Side-chain changes in an antibody Fv against a HEPN domain protein

The target was a HEPN domain-containing protein from Cyanobacteriota.

Target sequence: MTPEQQRLLEKAERSLQAAEELNQKGFAEFAASRGYYAMFYIATAFLEGEGLAYSKHSAVIAAFGERFARPQRVPREFHRYLIDAERTRLRGDYNTDPNITQADADQIIQRTIEILNFAKANIDSLSP

Starting Fv, numbered sequentially along each chain: VH: EVQLVQSGAEVKKPGESLKISCKGSGYTFTSSNIGWVRQMPGKGLEWMGIIYTGILFTRYSPSFQGQVTISADKSITTAYLQWSSLKASDTAMYYCARSYYSEDVDGLDLWGQGTLVTVSS VL: DIVMTQTPLSSPVTLGQPASISCRSSQSLDFLNGIIDLSWLQQRPGQPPRLLIYEASNRVSGVPDRFSGSGAGTDFTLKISRVEAEDVGVYYCMQQFESPYTFGGGTKVEIK

Predicted structure:
């Protein structure tokens, strides 16, 4: 694991902790946003292991899909989880009536836990 | 020559352990994954789980979680399906299948011949 | 879990006539990159399954062109333009869109 990958996974852990706290306090739309950023940092850490970096969220999400999910180097649903979480964040950030529930945020949190645990255990085996 | 060859048929009693094998040959074993599929007599196909052979990560269907162990040995290009204590309801045909992605195919493109497991008193 | 529902359960067909098999998923299998992780498998009597169609419509090399797949979203179809004797067997749709992967219940094609 490179130093940058380590920093990204630590940032993902902090973002996940923030998401859990926000959801417990009834801030579901903000919890969903932090959950998304946790997944985003994990995807960025995988791409960092390939020597890749992108400035746009859509490029990170697309590259993770093409490099890791499509070839089945990781479970394919991780790409869908990331896409679903981005859509939920965007709904919360830009919609005056986002209708994001505590259950919606809980789903993102559980999916983030799954991906983070997978990354911690397996990211070194996936480096070139 | 690109093939998956499974171990032979088994006749067992309830409570016995069993480990069946699926050996891949003619291709790079870690470039694809191995799934296990159950077919009970006269029934359809059931997904049991998959092992990501490059990292030895295993994911189970919920109905099989805790019921079987899926594993692999990269050095002999072999995947395994294992029971610690067989039940009569485990009587079935078990297939291994390669889950492969390339420009030419995406899916379970190669299947083992099947291993018939019979569990009876 | 994504539930895959196949119809009909049995499709007796006169030799040389077409057969059509439907598969419906409990949620959309569409993905942003246009890839649909839906496969069709054939299981001849006494044989292991065989992949016919991947990504909803792509024929595996060596599969006769009388087999065709179509569909998107939640609705998928496998067609056999002219059923031959060797096409007898059970056909399954399968999704690899998310874990656990799931199969349809199967459609038995037989000559009447």
């Amino acid at each position: 694991m490179t130093p940058e990958q380590q920093r990204l996974l630590e940032k993902a852990e902090r973002s996940l902790q923030a998401a859990e706290e926000l959801n417990q306090k009834g801030f579901a739309e903000f919890a969903a946003s932090r959950g998304y950023y946790a997944m985003f940092y994990i995807a960025t850490a995988f791409l960092e292991g390939e020597g890749l970096a992108y400035s746009k969220h859509s490029a990170v999400i697309a590259a993770f899909g093409e490099r890791f999910a499509r070839p089945q180097r990781v479970p394919r649903e991780f790409h869908r989880y990331l896409i679903d979480a981005e859509r939920t964040r965007l709904r919360g950030d830009y919609n005056t009536d986002p209708n994001i529930t505590q259950a919606d945020a809980d789903q993102i949190i559980q999916r983030t836990i799954e991906i983070l645990n997978f990354a911690k255990a397996n990211i070194d085996s996936l480096s070139p | 020559e690109v093939q998956l060859v499974q171990s032979g048929a088994e006749v067992k009693k309830p409570g016995e352990s069993l480990k069946i094998s699926c050996k891949g040959s003619g291709y790079t074993f870690t470039s694809s994954n191995i799934g296990w599929v159950r077919q009970m007599p006269g029934k359809g196909l059931e997904w049991m789980g998959i092992i990501y052979t490059g990292i030895l990560f295993t994911r189970y269907s919920p109905s099989f979680q805790g019921q079987v162990t899926i594993s692999a040995d990269k050095s002999i290009t072999t995947a395994y399906l294992q029971w610690s204590s067989l039940k009569a309801s485990d009587t079935a045909m078990y297939y291994c299948a390669r889950s492969y992605y390339s420009e030419d195919v995406d899916g379970l493109d190669l299947w083992g011949q099947g291993t018939l497991v019979t569990v009876s008193s | 879990d994504i539930v895959m529902t196949q119809t009909p359960l049995s499709s007796p067909v006169t030799l040389g006539q077409p057969a059509s098999i439907s598969c419906r998923s409990s949620q959309s299998l569409d993905f942003l990159n246009g890839i649909i992780d839906l496969s069709w498998l054939q299981q001849r009597p006494g044989q292991p399954p065989r992949l016919l169609i991947y990504e909803a419509s792509n024929r595996v090399s060596g599969v006769p062109d009388r087999f065709s797949g179509s569909g998107a979203g939640t609705d998928f179809t496998l067609k056999i333009s002219r059923v031959e004797a060797e096409d007898v067997g059970v056909y399954y749709c399968m999704q690899q869109f998310e874990s656990p992967y799931t199969f349809g219940g199967g459609t038995k094609v037989e000559i009447k």

All structures and outcomes here were computed predictions, and none was confirmed by experiment.

The first mutant, VH Y101D, sharply lowered predicted binding relative to the starting design. The tyrosine, in CDR-H3, had rested against target R70 and P71, and the mutant could not be placed reliably on the target. Aspartate might complement an arginine in charge, but it probably lacked the broad surface needed to cover these residues.

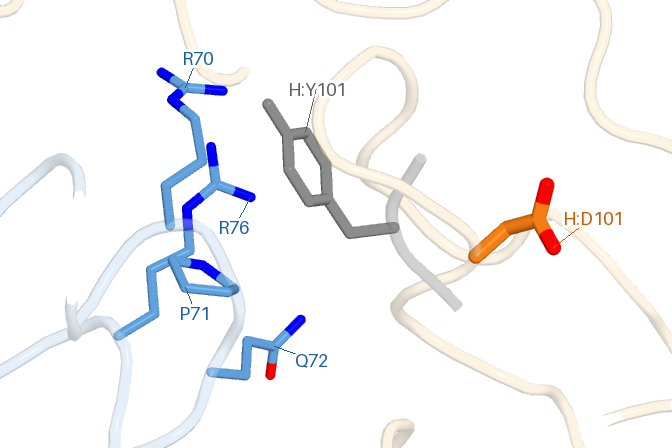
VH Y101D near target R70, P71, Q72 and R76, with the old side chain gray, the new one orange and target residues blue. Each close-up shows one of several predicted models, with close polar atoms joined by dashes; only those that persist from model to model count as bonds in the text.

In the VH Y101N/VL S99D mutant, the modelled hold on the target was far weaker, with no dependable binding geometry. Besides removing the same ring, it replaced a CDR-L3 serine that had hydrogen-bonded to target E77. Lost packing or repulsion between two carboxylates could each have contributed.

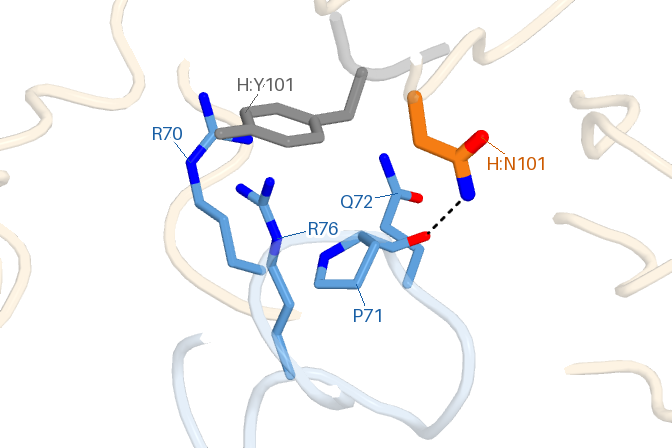
VH Y101N beside target R70, P71, Q72 and R76.

Following VH N33L/Y52T, the complex was predicted to be much less stable, and its arrangement was uncertain. N33 in CDR-H1 had hydrogen-bonded to the backbone of target Q72, while Y52 in CDR-H2 had lain against target Q72 and P75. A leucine side chain cannot form that bond and threonine has little of tyrosine's reach, but their effects were not separated.

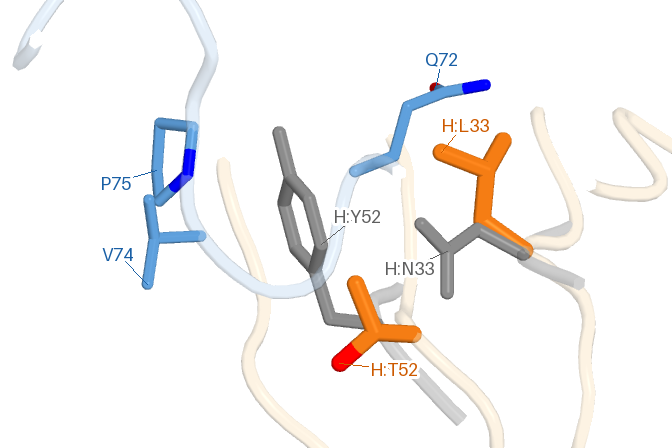
VH N33L/Y52T laid onto the earlier design's pose, with target Q72, V74 and P75.

VH S99N kept predicted binding about steady. Asparagine preserved this CDR-H3 position's hydrogen bond to target Q72, suggesting that either small polar residue could serve. Elsewhere, VL L32 gained a contact with target R87. The starting sequence remained the working design.

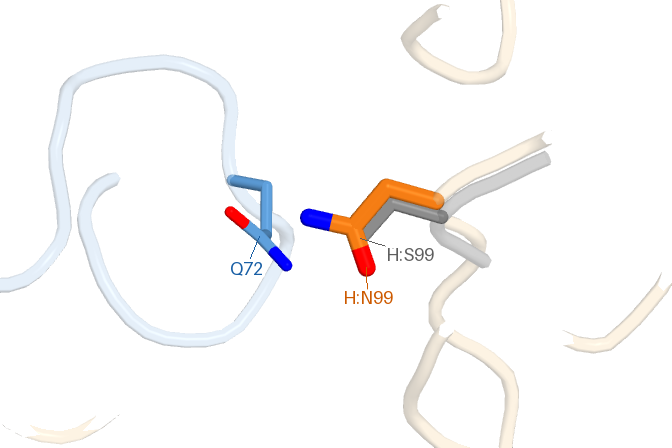
VH S99N next to target Q72.

In the VL L32W mutant, the computed hold was essentially unchanged. Leucine at this CDR-L1 position had touched target I83, and the larger tryptophan reached target H79 as well. Meanwhile VL E98 lost its packing against target R80, perhaps offsetting the gain. The change was not adopted.

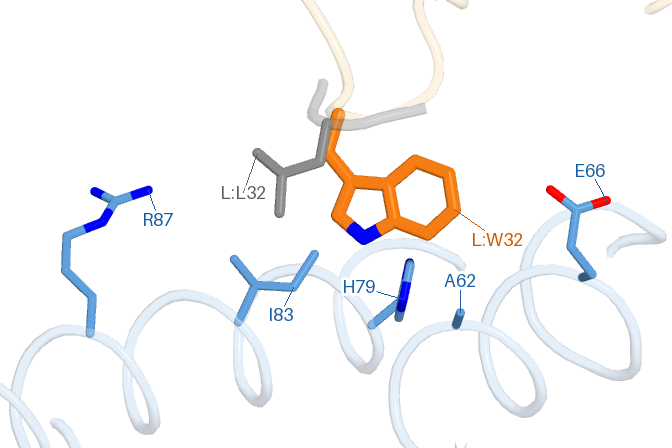
VL L32W among target A62, E66, H79, I83 and R87.

Following VH I55P, the modelled complex was about equally stable. The CDR-H2 isoleucine had covered target F118, N122, S125 and L126, at the end of a helix, whereas proline met only N122 and L126. A compact nonpolar residue apparently sufficed, but the working design kept isoleucine.

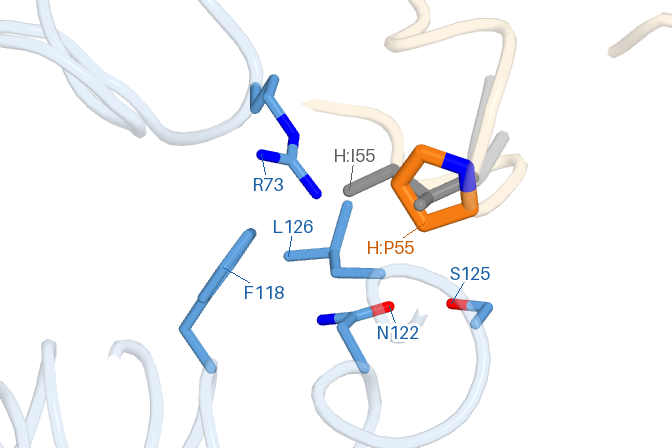
VH I55P with target F118, N122, S125 and L126.

VH I55Q/VL L32M greatly lowered predicted binding and left no trustworthy pose. Glutamine put a polar amide where isoleucine had met the hydrophobic target residues F118 and L126, and flexible methionine replaced the leucine against target I83. Both positions had tolerated another largely nonpolar residue, which made glutamine the likelier cause, although it was not tested alone.

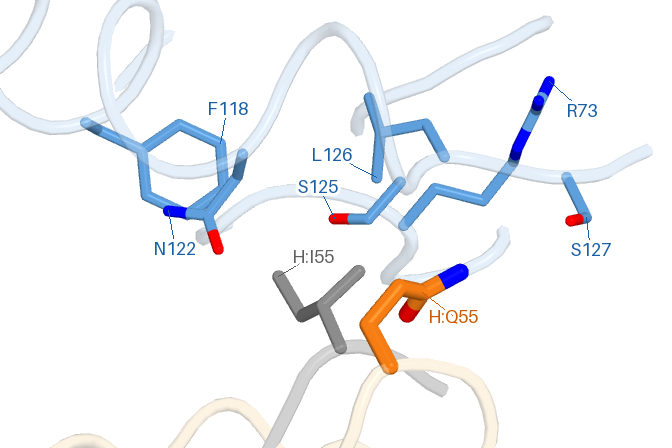
VH I55Q near target F118, N122, S125 and L126.

In the VH Y101W/VL F31H mutant, the expected hold was weaker. Tryptophan enlarged the ring that had met target R70 and P71, and the more polar histidine replaced a CDR-L1 phenylalanine lying against target H79, R80 and I83. Without a reliable model of the new interface, contacts could not show which change mattered.

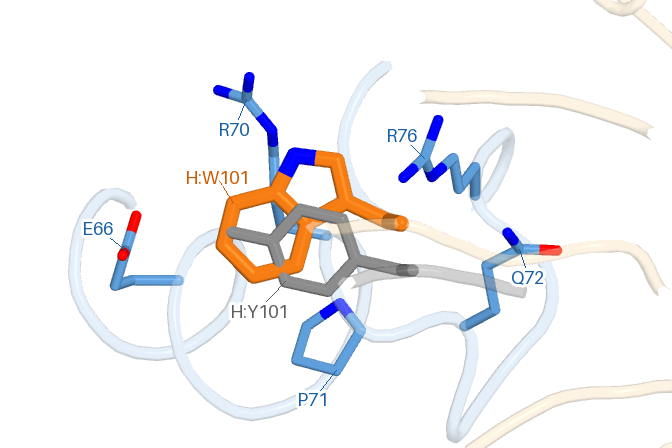
VH Y101W beside target E66, R70, P71, Q72 and R76.

Following VH G54E, the complex was predicted to be far more stable. Glycine at this CDR-H2 position had made no consistent contact. Glutamate formed a salt bridge with target R73, lay against L126 and hydrogen-bonded to the backbone of S127. Its carboxylate and short hydrocarbon stem thus both seemed to find partners, outweighing the loss of VL E98 packing against target R80. This mutant became the working design.

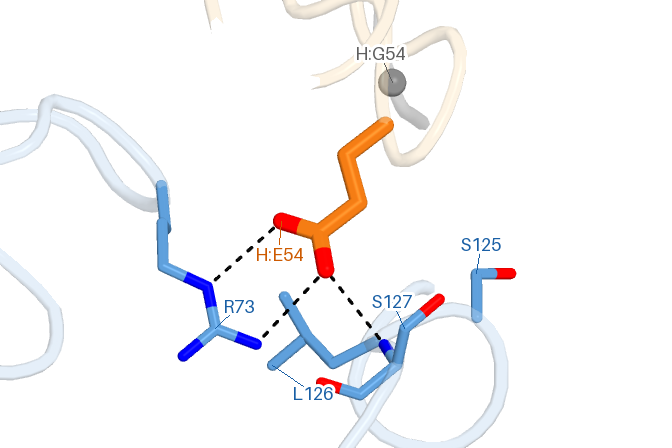
VH G54E with target R73, S125, L126 and S127.

On this background, VH Y52Q lowered predicted binding steeply, and no clear pose emerged. The tyrosine had spanned Q72, V74 and P75 in a target loop. A flexible, polar glutamine was presumably a poor substitute for a flat ring against valine and proline.

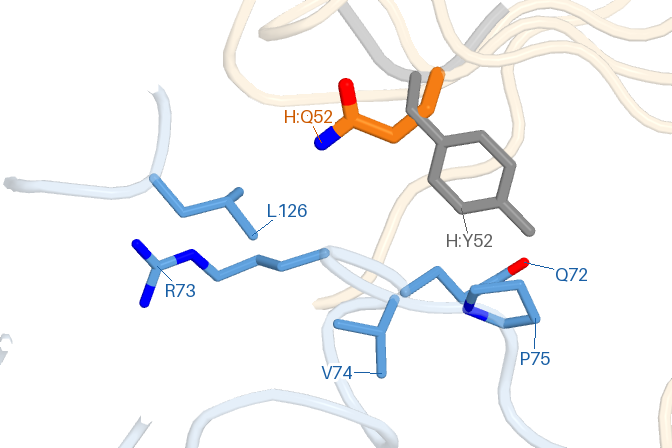
VH Y52Q near target Q72, R73, V74 and P75.

In the VH Y52L/E54V mutant, the modelled hold was much weaker and the Fv's placement was unresolved. Leucine kept position 52 hydrophobic but lacked the ring that had covered target Q72, V74 and P75. Valine could reproduce neither glutamate's salt bridge to target R73 nor its hydrogen bond to S127. Either loss could have accounted for the decline.

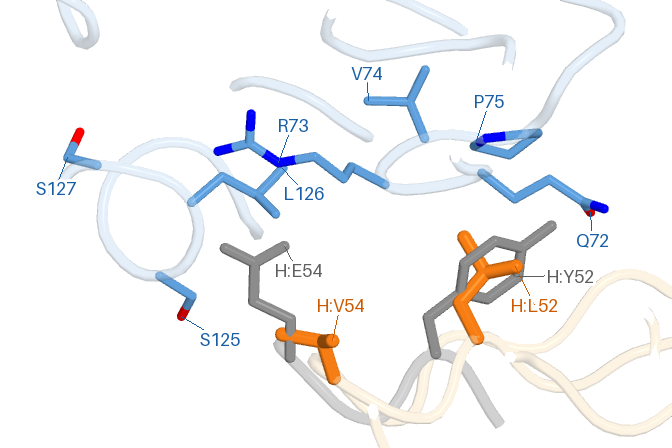
VH Y52L/E54V with target Q72 to P75 and S125 to S127.

Following VH Y52W, the computed complex was far less stable, again without a well-defined pose. An aromatic ring alone was evidently not enough. Together with the other replacements here, this suggested that the surface at target Q72, V74 and P75 suited tyrosine's particular size and shape.

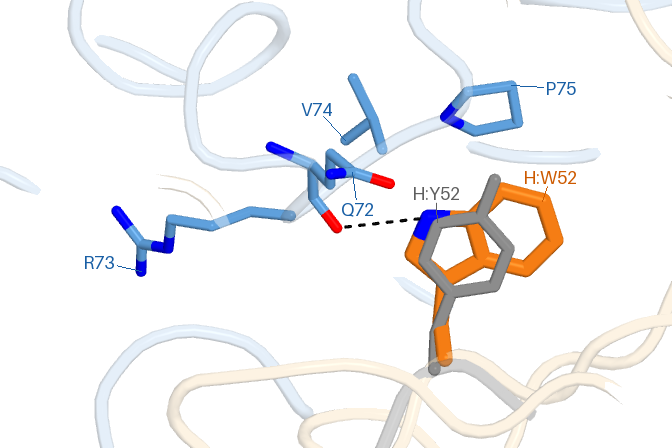
VH Y52W beside target Q72, R73, V74 and P75.

VL L32W/D37L, both in CDR-L1, raised predicted binding. Position 32 moved its contacts from target I83 and R87 to A62 and H79, and position 37 traded a salt bridge with target R76 for packing against it. VL F31 shifted from target R80 and I83 to R70, and hydrogen bonds appeared between the VL S99 backbone and target E77 and between VL Y101 and target Q72. L32W alone had been neutral on the earlier background, so the gain may have depended on L37 or on the combination resettling the loop. Both changes entered the working design.

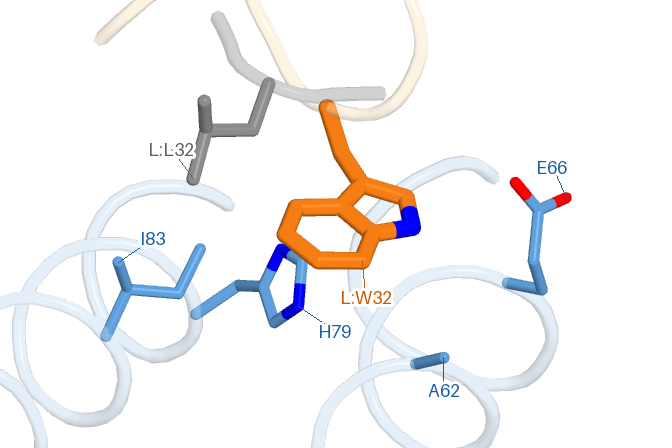
VL L32W with target A62, E66, H79 and I83, the old binder laid onto the new pose.

In the VL F31W/N33K mutant, the predicted hold was stronger. Phenylalanine had by now touched only target R70, whereas tryptophan lay against A69, R70, R76 and H79 and hydrogen-bonded to H79. The asparagine had lacked a steady partner, and lysine formed a salt bridge with target E66, though close to the like-charged R70. The salt bridge from VL E55 to target R70 and the VL Y101 hydrogen bond were lost. The broader ring and new charge pair together seemed to outweigh these costs, and both changes were carried forward.

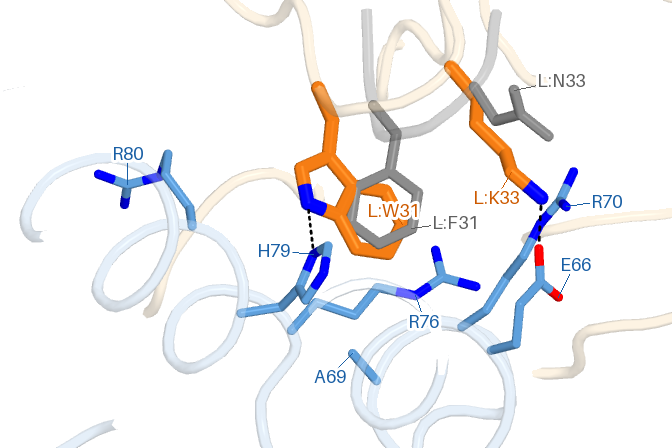
VL F31W/N33K among target E66, A69, R70, R76 and H79.

Following VH Y101Q/VL W32Q, the modelled complex was less stable. VH Q101 still touched target R70 and P71 but lacked tyrosine's hydrogen bond to R70. VL W32 had spread over target A62, G65, E66, H79 and I83, while glutamine kept only A62 and H79, adding a hydrogen bond to the A62 backbone. VL W31 also lost its hydrogen bond and VL K33 its salt bridge, although VL E55 paired with target R70 again. Reduced aromatic coverage plausibly explained the decline, and neither change was kept.

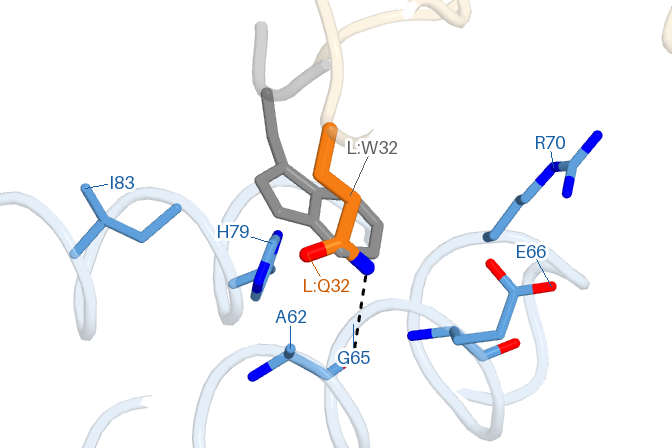
VL W32Q with target A62, G65, E66, H79 and I83.

The best design overall therefore carried VH G54E and VL F31W/L32W/N33K/D37L, and it was predicted to bind far better than the start, with a confidently modelled interface.

Final Fv: VH: EVQLVQSGAEVKKPGESLKISCKGSGYTFTSSNIGWVRQMPGKGLEWMGIIYTEILFTRYSPSFQGQVTISADKSITTAYLQWSSLKASDTAMYYCARSYYSEDVDGLDLWGQGTLVTVSS VL: DIVMTQTPLSSPVTLGQPASISCRSSQSLDWWKGIILLSWLQQRPGQPPRLLIYEASNRVSGVPDRFSGSGAGTDFTLKISRVEAEDVGVYYCMQQFESPYTFGGGTKVEIK

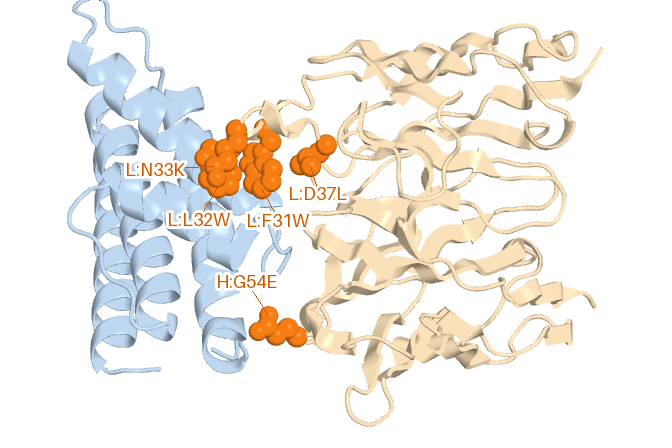
The final complex, with the target pale blue, the binder pale orange and side chains that differ from the start as orange spheres.

The predictions favored a binder whose VH gripped the target loop from R70 to P75, with tyrosines at VH 52 and 101 and a glutamate at VH 54 to pair with target R73. Small polar residues at VH 33 and 99 bonded to target Q72, and a nonpolar residue at VH 55 covered target L126. VH R59 paired with target E77 and E114, and VH D106 with target R76, though neither was varied. Against the neighboring target helices, the favored combination was tryptophans at VL 31 and 32, lysine at VL 33 near target E66, and leucine at VL 37 against target R76. The predictions argued against replacing either VH tyrosine, even Y52 with a larger ring. Less certainly, since the evidence came from paired changes, they also disfavored removing the VH 54 carboxylate or putting glutamine at the packing positions VH 55 and VL 32.